The target is the large ribosomal subunit protein uL30m of Penicillium subrubescens, a component of the mitochondrial ribosome. The site is a mostly helical surface bordered by a loop and strands, and the binder is an antibody Fv.

Target sequence: MSYFRVQLLRSAIGLPRRSTDVLKALGLKKRMGIVFHRVSPSVAGQIMKVKELVSVQEVDRALTQQEVRLERKPDPGYYVEKSGVAERAELSGQ

Starting design: VH: EVQLVESGGGLVQPDGSLRLSCAVSGYSNLSKALWNWIRQAPGKGLEWVASVFEPSTAFYNPSVKGRITISRDDSKNTFYLQMNSLRAEDTAVYYCARATLIRLSIVFDVWGQGTLVTVSS VL: DIQLTQSPSSLSASVGDRVTITCRASQSVLKGGSNRLNWYQQKPGKAPKLLIYAASSLQSGVPSRFSGSGSGTDFTLTISSLQPEDFATYYCQQNGDDPFTFGQGTKVEIK

Co-folded model of the target and the binder:
């Protein structure tokens, strides 16, 4: 268990500075934006301050923003055809 | 008014075990703060021991990792310190404390009265 | 780990004196525009009590004779006119990096 995955669920517009300063320190800017932080008591303190505004998961690694974007894309509905090796891709689209 | 009350301290033999409890009153939701144990050996300064955030996330001072477990029970509004393989250097007053965030600084703003743990035969 | 070193380790002072205690951090505790350093007072047999947070902000209910200053690595707690109830041990504490650490303490005694 290595990282907090934190997603801003609600807009920060109109919130007091004590809340928006914490969201800025976490790196959360836009509604539904996602950031990763190493699990630590310092980060936990920041998360608890804005807990009603975010969702939090503990995950094994931090994803890049490109990897996060790829998670959100619907599966294209195609299977992988370019296999130079006898390795299976996730072909069923499940 | 938030109050923290430690219990479970006492005399224990080396290599023994002890469980401390911190009962929280005047505060109905443990998930809105970071809950801590801080200890003070006789005549010495303060040492942060452990924190718990959410029931599944705990943080430990490297000096005690592997021997000590912090946990909490939201239904009892209580959190705990399980200490195993106790040694003479673990002799201290153990305080429980609430931590909150103010101006991006984590502060221990409410403390219990402390409970003494003495490790000797 | 960030080590905090307080100076002096002890001092003797009279009621009415101005008292200055320093805390030096081995690494900066300034993160995101905030100095992650707090000051606590502890009387014998009692739990510590928060005085100053974020280097210079006074906790509610704490007398205005207490003040904090400094940034980065060098911090100061000042008691402008010492009162009888101020004879205690004072600790700085940082949360700029894990683990949380305290200074070794400064004991203020009656002269």
């Amino acid at each position: 268990m290595s990282y907090f995955r934190v997603q801003l669920l609600r807009s920060a517009i109109g919130l007091p500075r004590r809340s928006t300063d914490v969201l800025k320190a976490l790196g959360l800017k836009k509604r539904m934006g996602i950031v990763f932080h190493r699990v630590s008591p310092s980060v936990a303190g920041q998360i608890m301050k804005v807990k009603e505004l975010v969702s939090v998961q503990e995950v094994d690694r931090a994803l890049t923003q490109q990897e996060v974007r790829l998670e959100r894309k619907p599966d294209p509905g195609y299977y992988v055809e370019k296999s130079g090796v006898a390795e299976r891709a996730e072909l069923s689209g499940q | 008014e938030v109050q923290l009350v430690e219990s479970g301290g006492g005399l224990v033999q080396p290599d023994g075990s002890l469980r401390l409890s911190c009962a929280v009153s005047g505060y109905s939701n443990l998930s809105k703060a970071l809950w801590n144990w801080i200890r003070q050996a006789p005549g010495k300064g303060l040492e942060w021991v452990a924190s718990v955030f959410e029931p599944s996330t705990a943080f430990y001072n490297p000096s005690v990792k592997g021997r000590i477990t912090i946990s909490r029970d939201d239904s009892k509004n209580t959190f705990y310190l399980q200490m195993n393989s106790l040694r003479a250097e673990d002799t201290a007053v153990y305080y429980c404390a609430r931590a909150t965030l103010i101006r991006l600084s984590i502060v221990f703003d409410v403390w219990g009265q402390g409970t003494l743990v003495t490790v000797s035969s | 780990d960030i080590q905090l070193t307080q100076s002096p380790s002890s001092l003797s002072a009279s009621v009415g004196d101005r008292v200055t205690i320093t805390c030096r951090a081995s690494q900066s505790v300034l993160k995101g525009g905030s100095n992650r350093l707090n000051w606590y007072q502890q009387k014998p047999g009692k739990a510590p009590k928060l005085l100053i947070y974020a280097a210079s902000s006074l906790q509610s209910g704490v007398p205005s004779r207490f003040s904090g200053s400094g940034s980065g690595t060098d911090f100061t707690l000042t008691i402008s006119s010492l009162q009888p109830e101020d004879f205690a041990t004072y600790y700085c504490q940082q949360n700029g990096d894990d683990p949380f650490t305290f200074g070794q303490g400064t004991k203020v005694e009656i002269k």

All structures and outcomes here come from computation, and none from measurement. Numbering runs sequentially along each chain.

At the start, the antibody covers target Pro41, Ala44 and Met48, largely with its second heavy-chain loop, whose Glu54 also forms a salt bridge with target Lys51. The third heavy-chain loop lies across target Val22 and Lys49.

We begin with heavy-chain Ser31Leu/Phe59Leu/Leu104Ile. Ser31 hydrogen-bonds to target Lys51, Phe59 rests against target Phe4, Val39, Ser40, Pro41 and Ala44, and Leu104 meets target Val22 and Ala25. Computed binding goes down sharply. The mutant has no reliable modelled placement, so contacts cannot tell us which substitution is responsible.

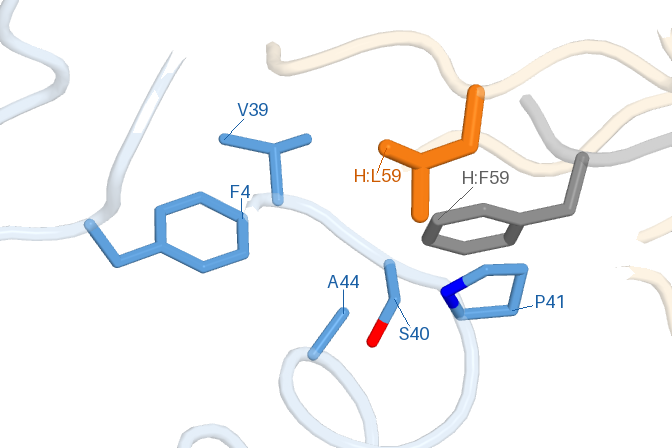
Heavy-chain Phe59Leu, with the old side chain gray, the new one orange, and target Phe4, Val39, Ser40, Pro41 and Ala44 blue. Only one of the repeated predictions is pictured each time, with dashes for its possible hydrogen bonds; the text counts only contacts that most of the models share.

Next comes light-chain Gly32Asp, at a first-loop position with no consistent target contact. This mutant outperforms the start in silico and becomes the working design. The aspartate touches target Ala25, while heavy-chain Thr57 loses its hydrogen bond to target Glu58. The added contact may help, as may replacing a flexible glycine.

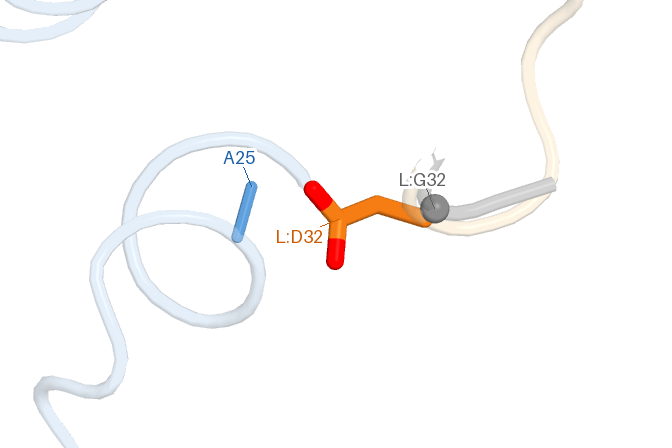
Light-chain Gly32Asp beside target Ala25.

Now consider heavy-chain Phe59Asn/Thr100Gly. Phe59 covers target Val39, Ser40, Pro41 and Ala44, and Thr100 grazes target Met48. The mutant is predicted to bind more weakly. Asparagine reaches only target Ser40 and Pro41, and glycine makes no lasting contact. Although contacts appear elsewhere, they probably fail to replace the ring's broad nonpolar face; glycine could also loosen its loop.

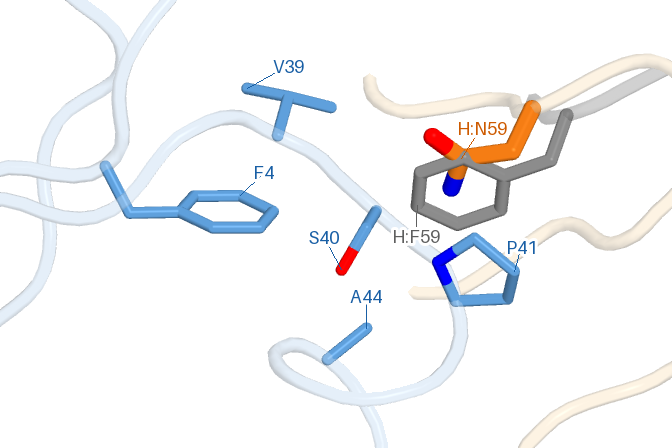
Heavy-chain Phe59Asn with target Phe4, Val39, Ser40, Pro41 and Ala44.

Light-chain Asp98Met changes a third-loop residue that sits against target Pro41. It underperforms in silico by a wide margin. Methionine still touches that proline, but heavy-chain Trp48 loses contact with it as heavy-chain Leu34 gains it. These shifts hardly explain so large a drop, though a short, polar side chain may suit a spot so near target Ser40 and Ser42.

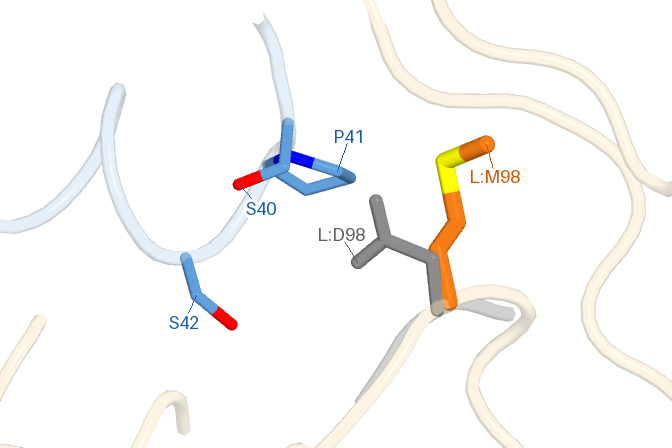
Light-chain Asp98Met next to target Ser40, Pro41 and Ser42.

Heavy-chain Leu101Gln/Leu104Val/Ile106Tyr alters the third heavy-chain loop. Leu101 contacts target Val22, Gly45, Gln46 and Lys49, Leu104 contacts target Val22 and Ala25, and Ile106 meets target Ser42. Predicted binding is much weaker, and no dependable bound arrangement emerges. Lost nonpolar surface or crowding by tyrosine could be responsible, but we cannot separate them.

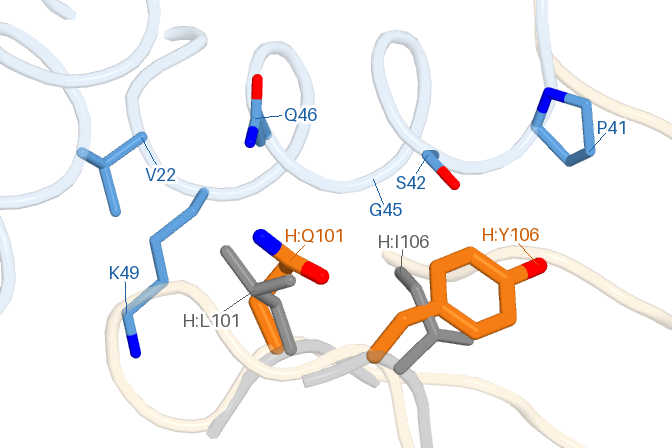
Heavy-chain Leu101Gln/Ile106Tyr among target Val22, Pro41, Ser42, Gly45, Gln46 and Lys49.

The next mutant combines heavy-chain Lys32Gly/Pro55Ser with light-chain Phe100Trp. The lysine brushes target Met48, the proline has no regular partner, and the phenylalanine leans on target Pro41. Computed binding goes up, and all three substitutions enter the working design.

Tryptophan keeps the contact with target Pro41 and adds a hydrogen bond to target Ser42. The glycine only skims target Met48 and Lys51, and the new serine has no stable contact. Elsewhere, heavy-chain Leu34 reaches target Ala44, and heavy-chain Thr57 regains its bond to target Glu58. An aromatic ring that also donates a hydrogen bond is an appealing explanation, but the three substitutions share the result.

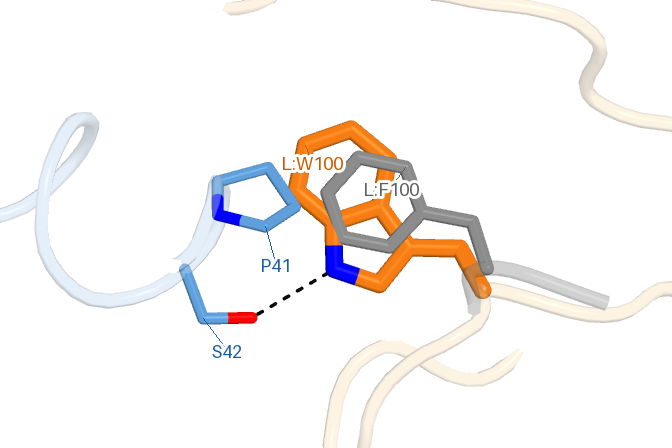
Light-chain Phe100Trp with target Pro41 and Ser42.

From there we take heavy-chain Leu34Ser with light-chain Trp100Gly. The leucine lies against target Ala44 and Met48, and the tryptophan engages target Pro41 and Ser42. This pair underperforms in silico. The new serine scarcely reaches target Met48, glycine keeps neither tryptophan contact, and heavy-chain Trp48 comes away from target Pro41. Shrinking both side chains probably leaves the center underfilled, despite some new contacts nearby.

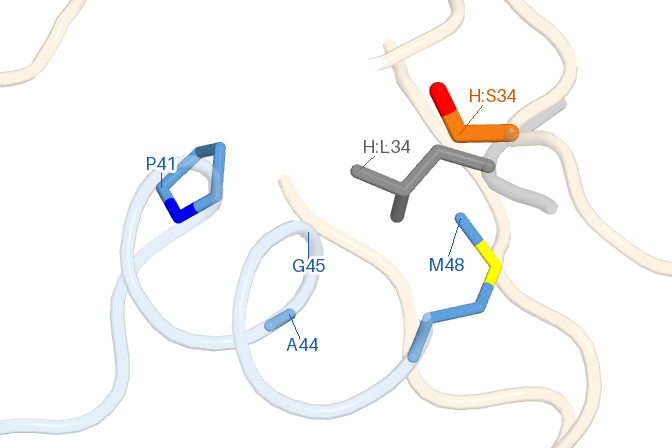
Heavy-chain Leu34Ser near target Pro41, Ala44, Gly45 and Met48.

What about heavy-chain Ser56Gly/Leu101Glu? Ser56 has no persistent contact, while Leu101 touches target Val22, Gly45, Gln46 and Lys49, with a backbone hydrogen bond to that lysine. The mutant is predicted to bind more tightly, and both substitutions are carried forward.

Glutamate retains contact with target Val22, Gln46 and Lys49 and forms a salt bridge with the lysine; the new glycine has no steady partner. Heavy-chain Leu34 also shifts from target Met48 toward Pro41 and Gly45. Plausibly, glutamate's methylene groups preserve some packing while its tip supplies a complementary charge, although glycine may contribute through loop shape.

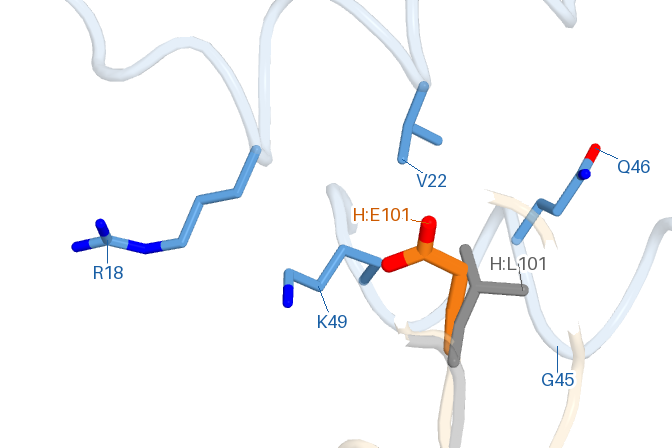
Heavy-chain Leu101Glu with target Arg18, Val22, Gly45, Gln46 and Lys49.

Take heavy-chain Ser31Asp/Phe53Ile/Phe59Tyr. Ser31 hydrogen-bonds to target Lys51, Phe53 nestles against target Phe4, Ala44 and Met48, and Phe59 covers target Val39 through Pro41 and Ala44. Computed binding goes down. Tyrosine keeps its predecessor's contacts and adds target Phe4, but aspartate only grazes target Lys51, and isoleucine hardly reaches target Ala44. Lost aromatic packing at heavy-chain position 53 is a likely contributor.

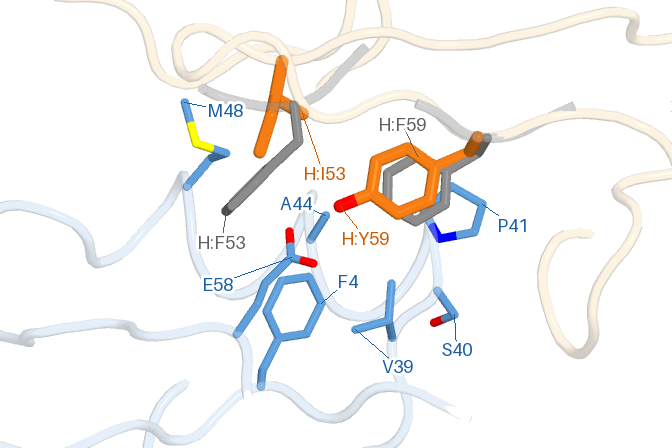
Heavy-chain Phe53Ile/Phe59Tyr with target residues including Phe4, Pro41, Ala44 and Met48.

In heavy-chain Gly32His/Phe59Met, the original glycine skims target Met48 and Lys51, and the phenylalanine covers the patch around target Pro41. The mutant underperforms heavily in silico. Both new residues keep the same partners, yet hydrogen bonds disappear between heavy-chain Ser31 and target Lys51, and between heavy-chain Ser55 and target Glu58. The loops may have shifted, but direct contacts leave the cause unclear.

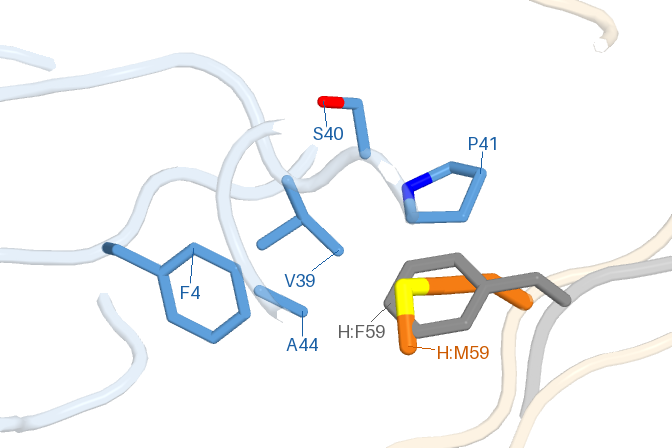
Heavy-chain Phe59Met beside target Phe4, Val39, Ser40, Pro41 and Ala44.

We turn to heavy-chain Ser31Asn/Leu34Arg/Ile106Pro. Ser31 bonds to target Lys51, Leu34 sits on target Pro41, Ala44 and Gly45, and Ile106 meets target Ser42 and Gly45. Computed binding drops steeply, and the complex cannot be modelled with confidence. Arginine may fit poorly against this uncharged patch, and proline could distort its loop.

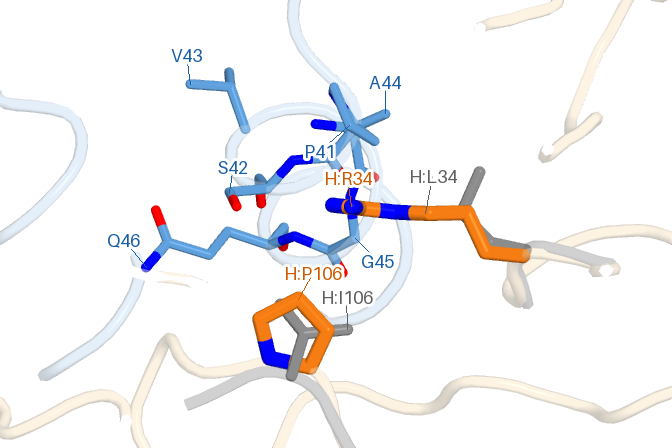
Heavy-chain Leu34Arg/Ile106Pro, laid onto the working design's pose, with target Pro41 through Gln46.

Heavy-chain Ser31Asp now appears alone, replacing the serine that hydrogen-bonds to target Lys51. Computed binding is essentially unchanged, and the working design keeps serine. Aspartate makes a salt bridge with the lysine, perhaps gaining no more than it costs to shed water. This suggests that the earlier loss with heavy-chain Ser31Asp/Phe53Ile/Phe59Tyr involves one or both phenylalanine substitutions.

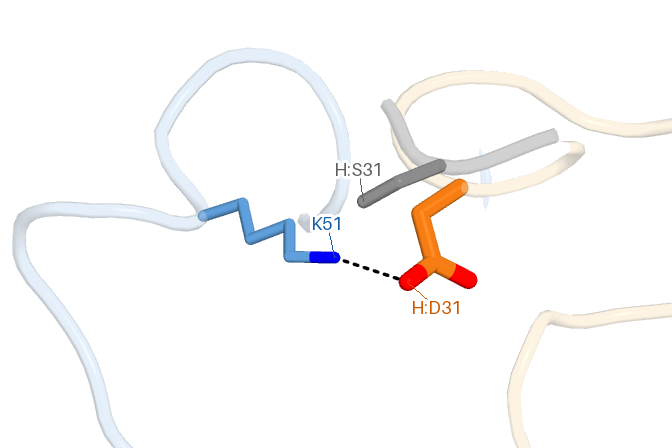
Heavy-chain Ser31Asp and target Lys51.

Heavy-chain Leu34Asn/Phe59Trp changes two residues that both touch target Pro41 and Ala44. It is predicted to bind far more weakly. Its placement is too uncertain to read contacts from, but a polar amide and a larger ring could each upset this closely fitted region.

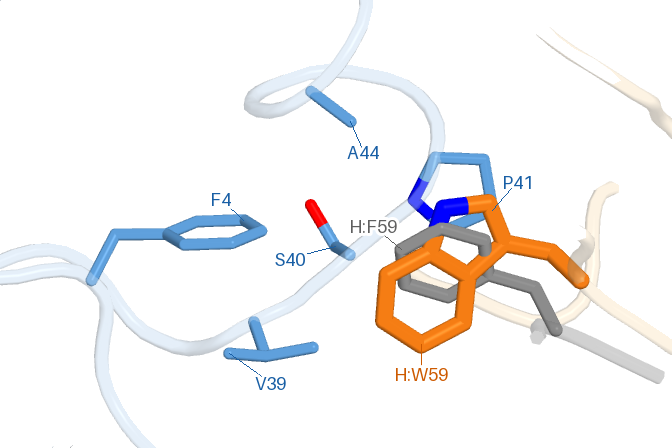
Heavy-chain Phe59Trp with target Phe4, Val39, Ser40, Pro41 and Ala44.

Another mutant joins heavy-chain Phe59Met/Glu101Ser to light-chain Asp98Phe. The original phenylalanine and aspartate both touch target Pro41, and the glutamate pairs with target Lys49. Computed binding goes down a long way, with no trustworthy model of the complex. Serine cannot form the salt bridge, though either accompanying substitution could matter as much.

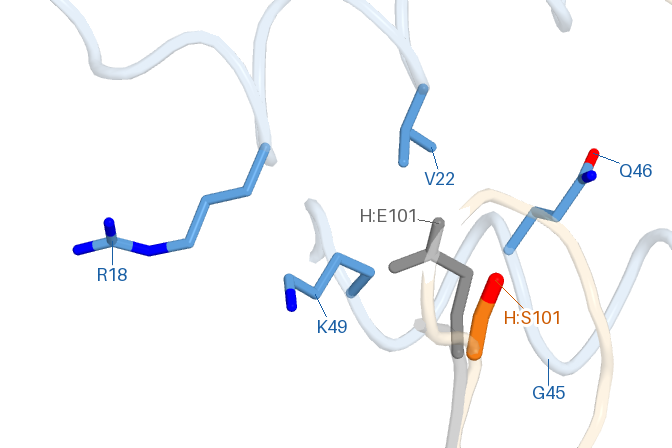
Heavy-chain Glu101Ser, superimposed on the working design's pose, with target Arg18, Val22, Gly45, Gln46 and Lys49.

Heavy-chain Ser31His with light-chain Asp98Tyr replaces residues contacting target Lys51 and Pro41, respectively. The mutant greatly underperforms in silico, and its position on the target is unresolved. This fits the idea that larger, uncharged residues are unwelcome at light-chain position 98, though histidine's share is unknown.

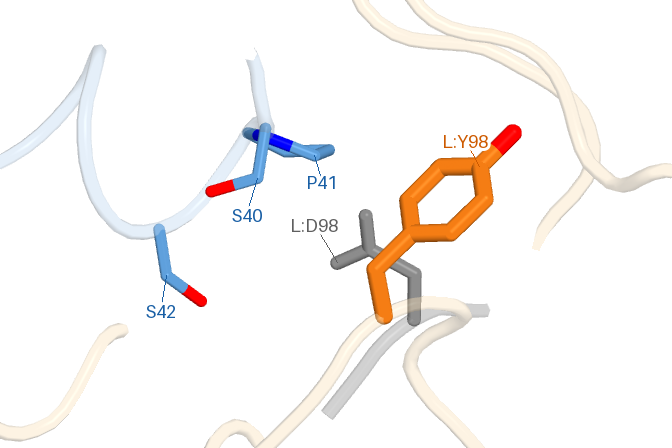
Light-chain Asp98Tyr near target Ser40, Pro41 and Ser42.

The best design overall therefore carries heavy-chain Lys32Gly/Pro55Ser/Ser56Gly/Leu101Glu and light-chain Gly32Asp/Phe100Trp. It is predicted to bind much more tightly than the start, with a confidently modelled interface.

Final design: VH: EVQLVESGGGLVQPDGSLRLSCAVSGYSNLSGALWNWIRQAPGKGLEWVASVFESGTAFYNPSVKGRITISRDDSKNTFYLQMNSLRAEDTAVYYCARATEIRLSIVFDVWGQGTLVTVSS VL: DIQLTQSPSSLSASVGDRVTITCRASQSVLKDGSNRLNWYQQKPGKAPKLLIYAASSLQSGVPSRFSGSGSGTDFTLTISSLQPEDFATYYCQQNGDDPWTFGQGTKVEIK

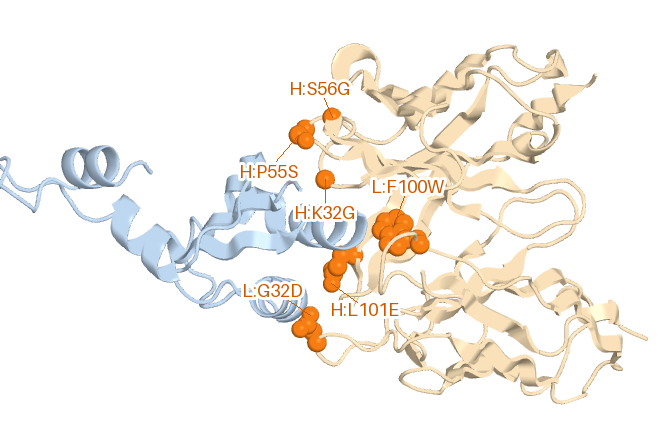
The final complex, with the target pale blue, the binder pale orange, and side chains that differ from the start as orange spheres.

So what does this target want? The predictions favor a snug nonpolar center around target Pro41, Ala44 and Met48, supplied by heavy-chain Leu34, Trp48, Phe53 and Phe59. Light-chain Trp100 adds both a ring and a hydrogen bond to target Ser42. Aliphatic heavy-chain Leu104 and Ile106 extend the coverage to target Val22, Ala25 and Gly45.

Around that center, the predictions favor acidic and polar residues: heavy-chain Glu101 and Glu54 opposite target Lys49 and Lys51, heavy-chain Ser55 and Thr57 bonding to target Glu58, and light-chain Asp32 and Asp98 beside target Ala25 and Pro41. Serine and aspartate serve about equally at heavy-chain position 31.

They argue against large hydrophobic replacements for light-chain Asp98, polar or charged replacements for heavy-chain Leu34, and changing heavy-chain Phe53 or Phe59. Of those warnings, only the one for light-chain Asp98 is backed by a single substitution; the others are inferred from combinations.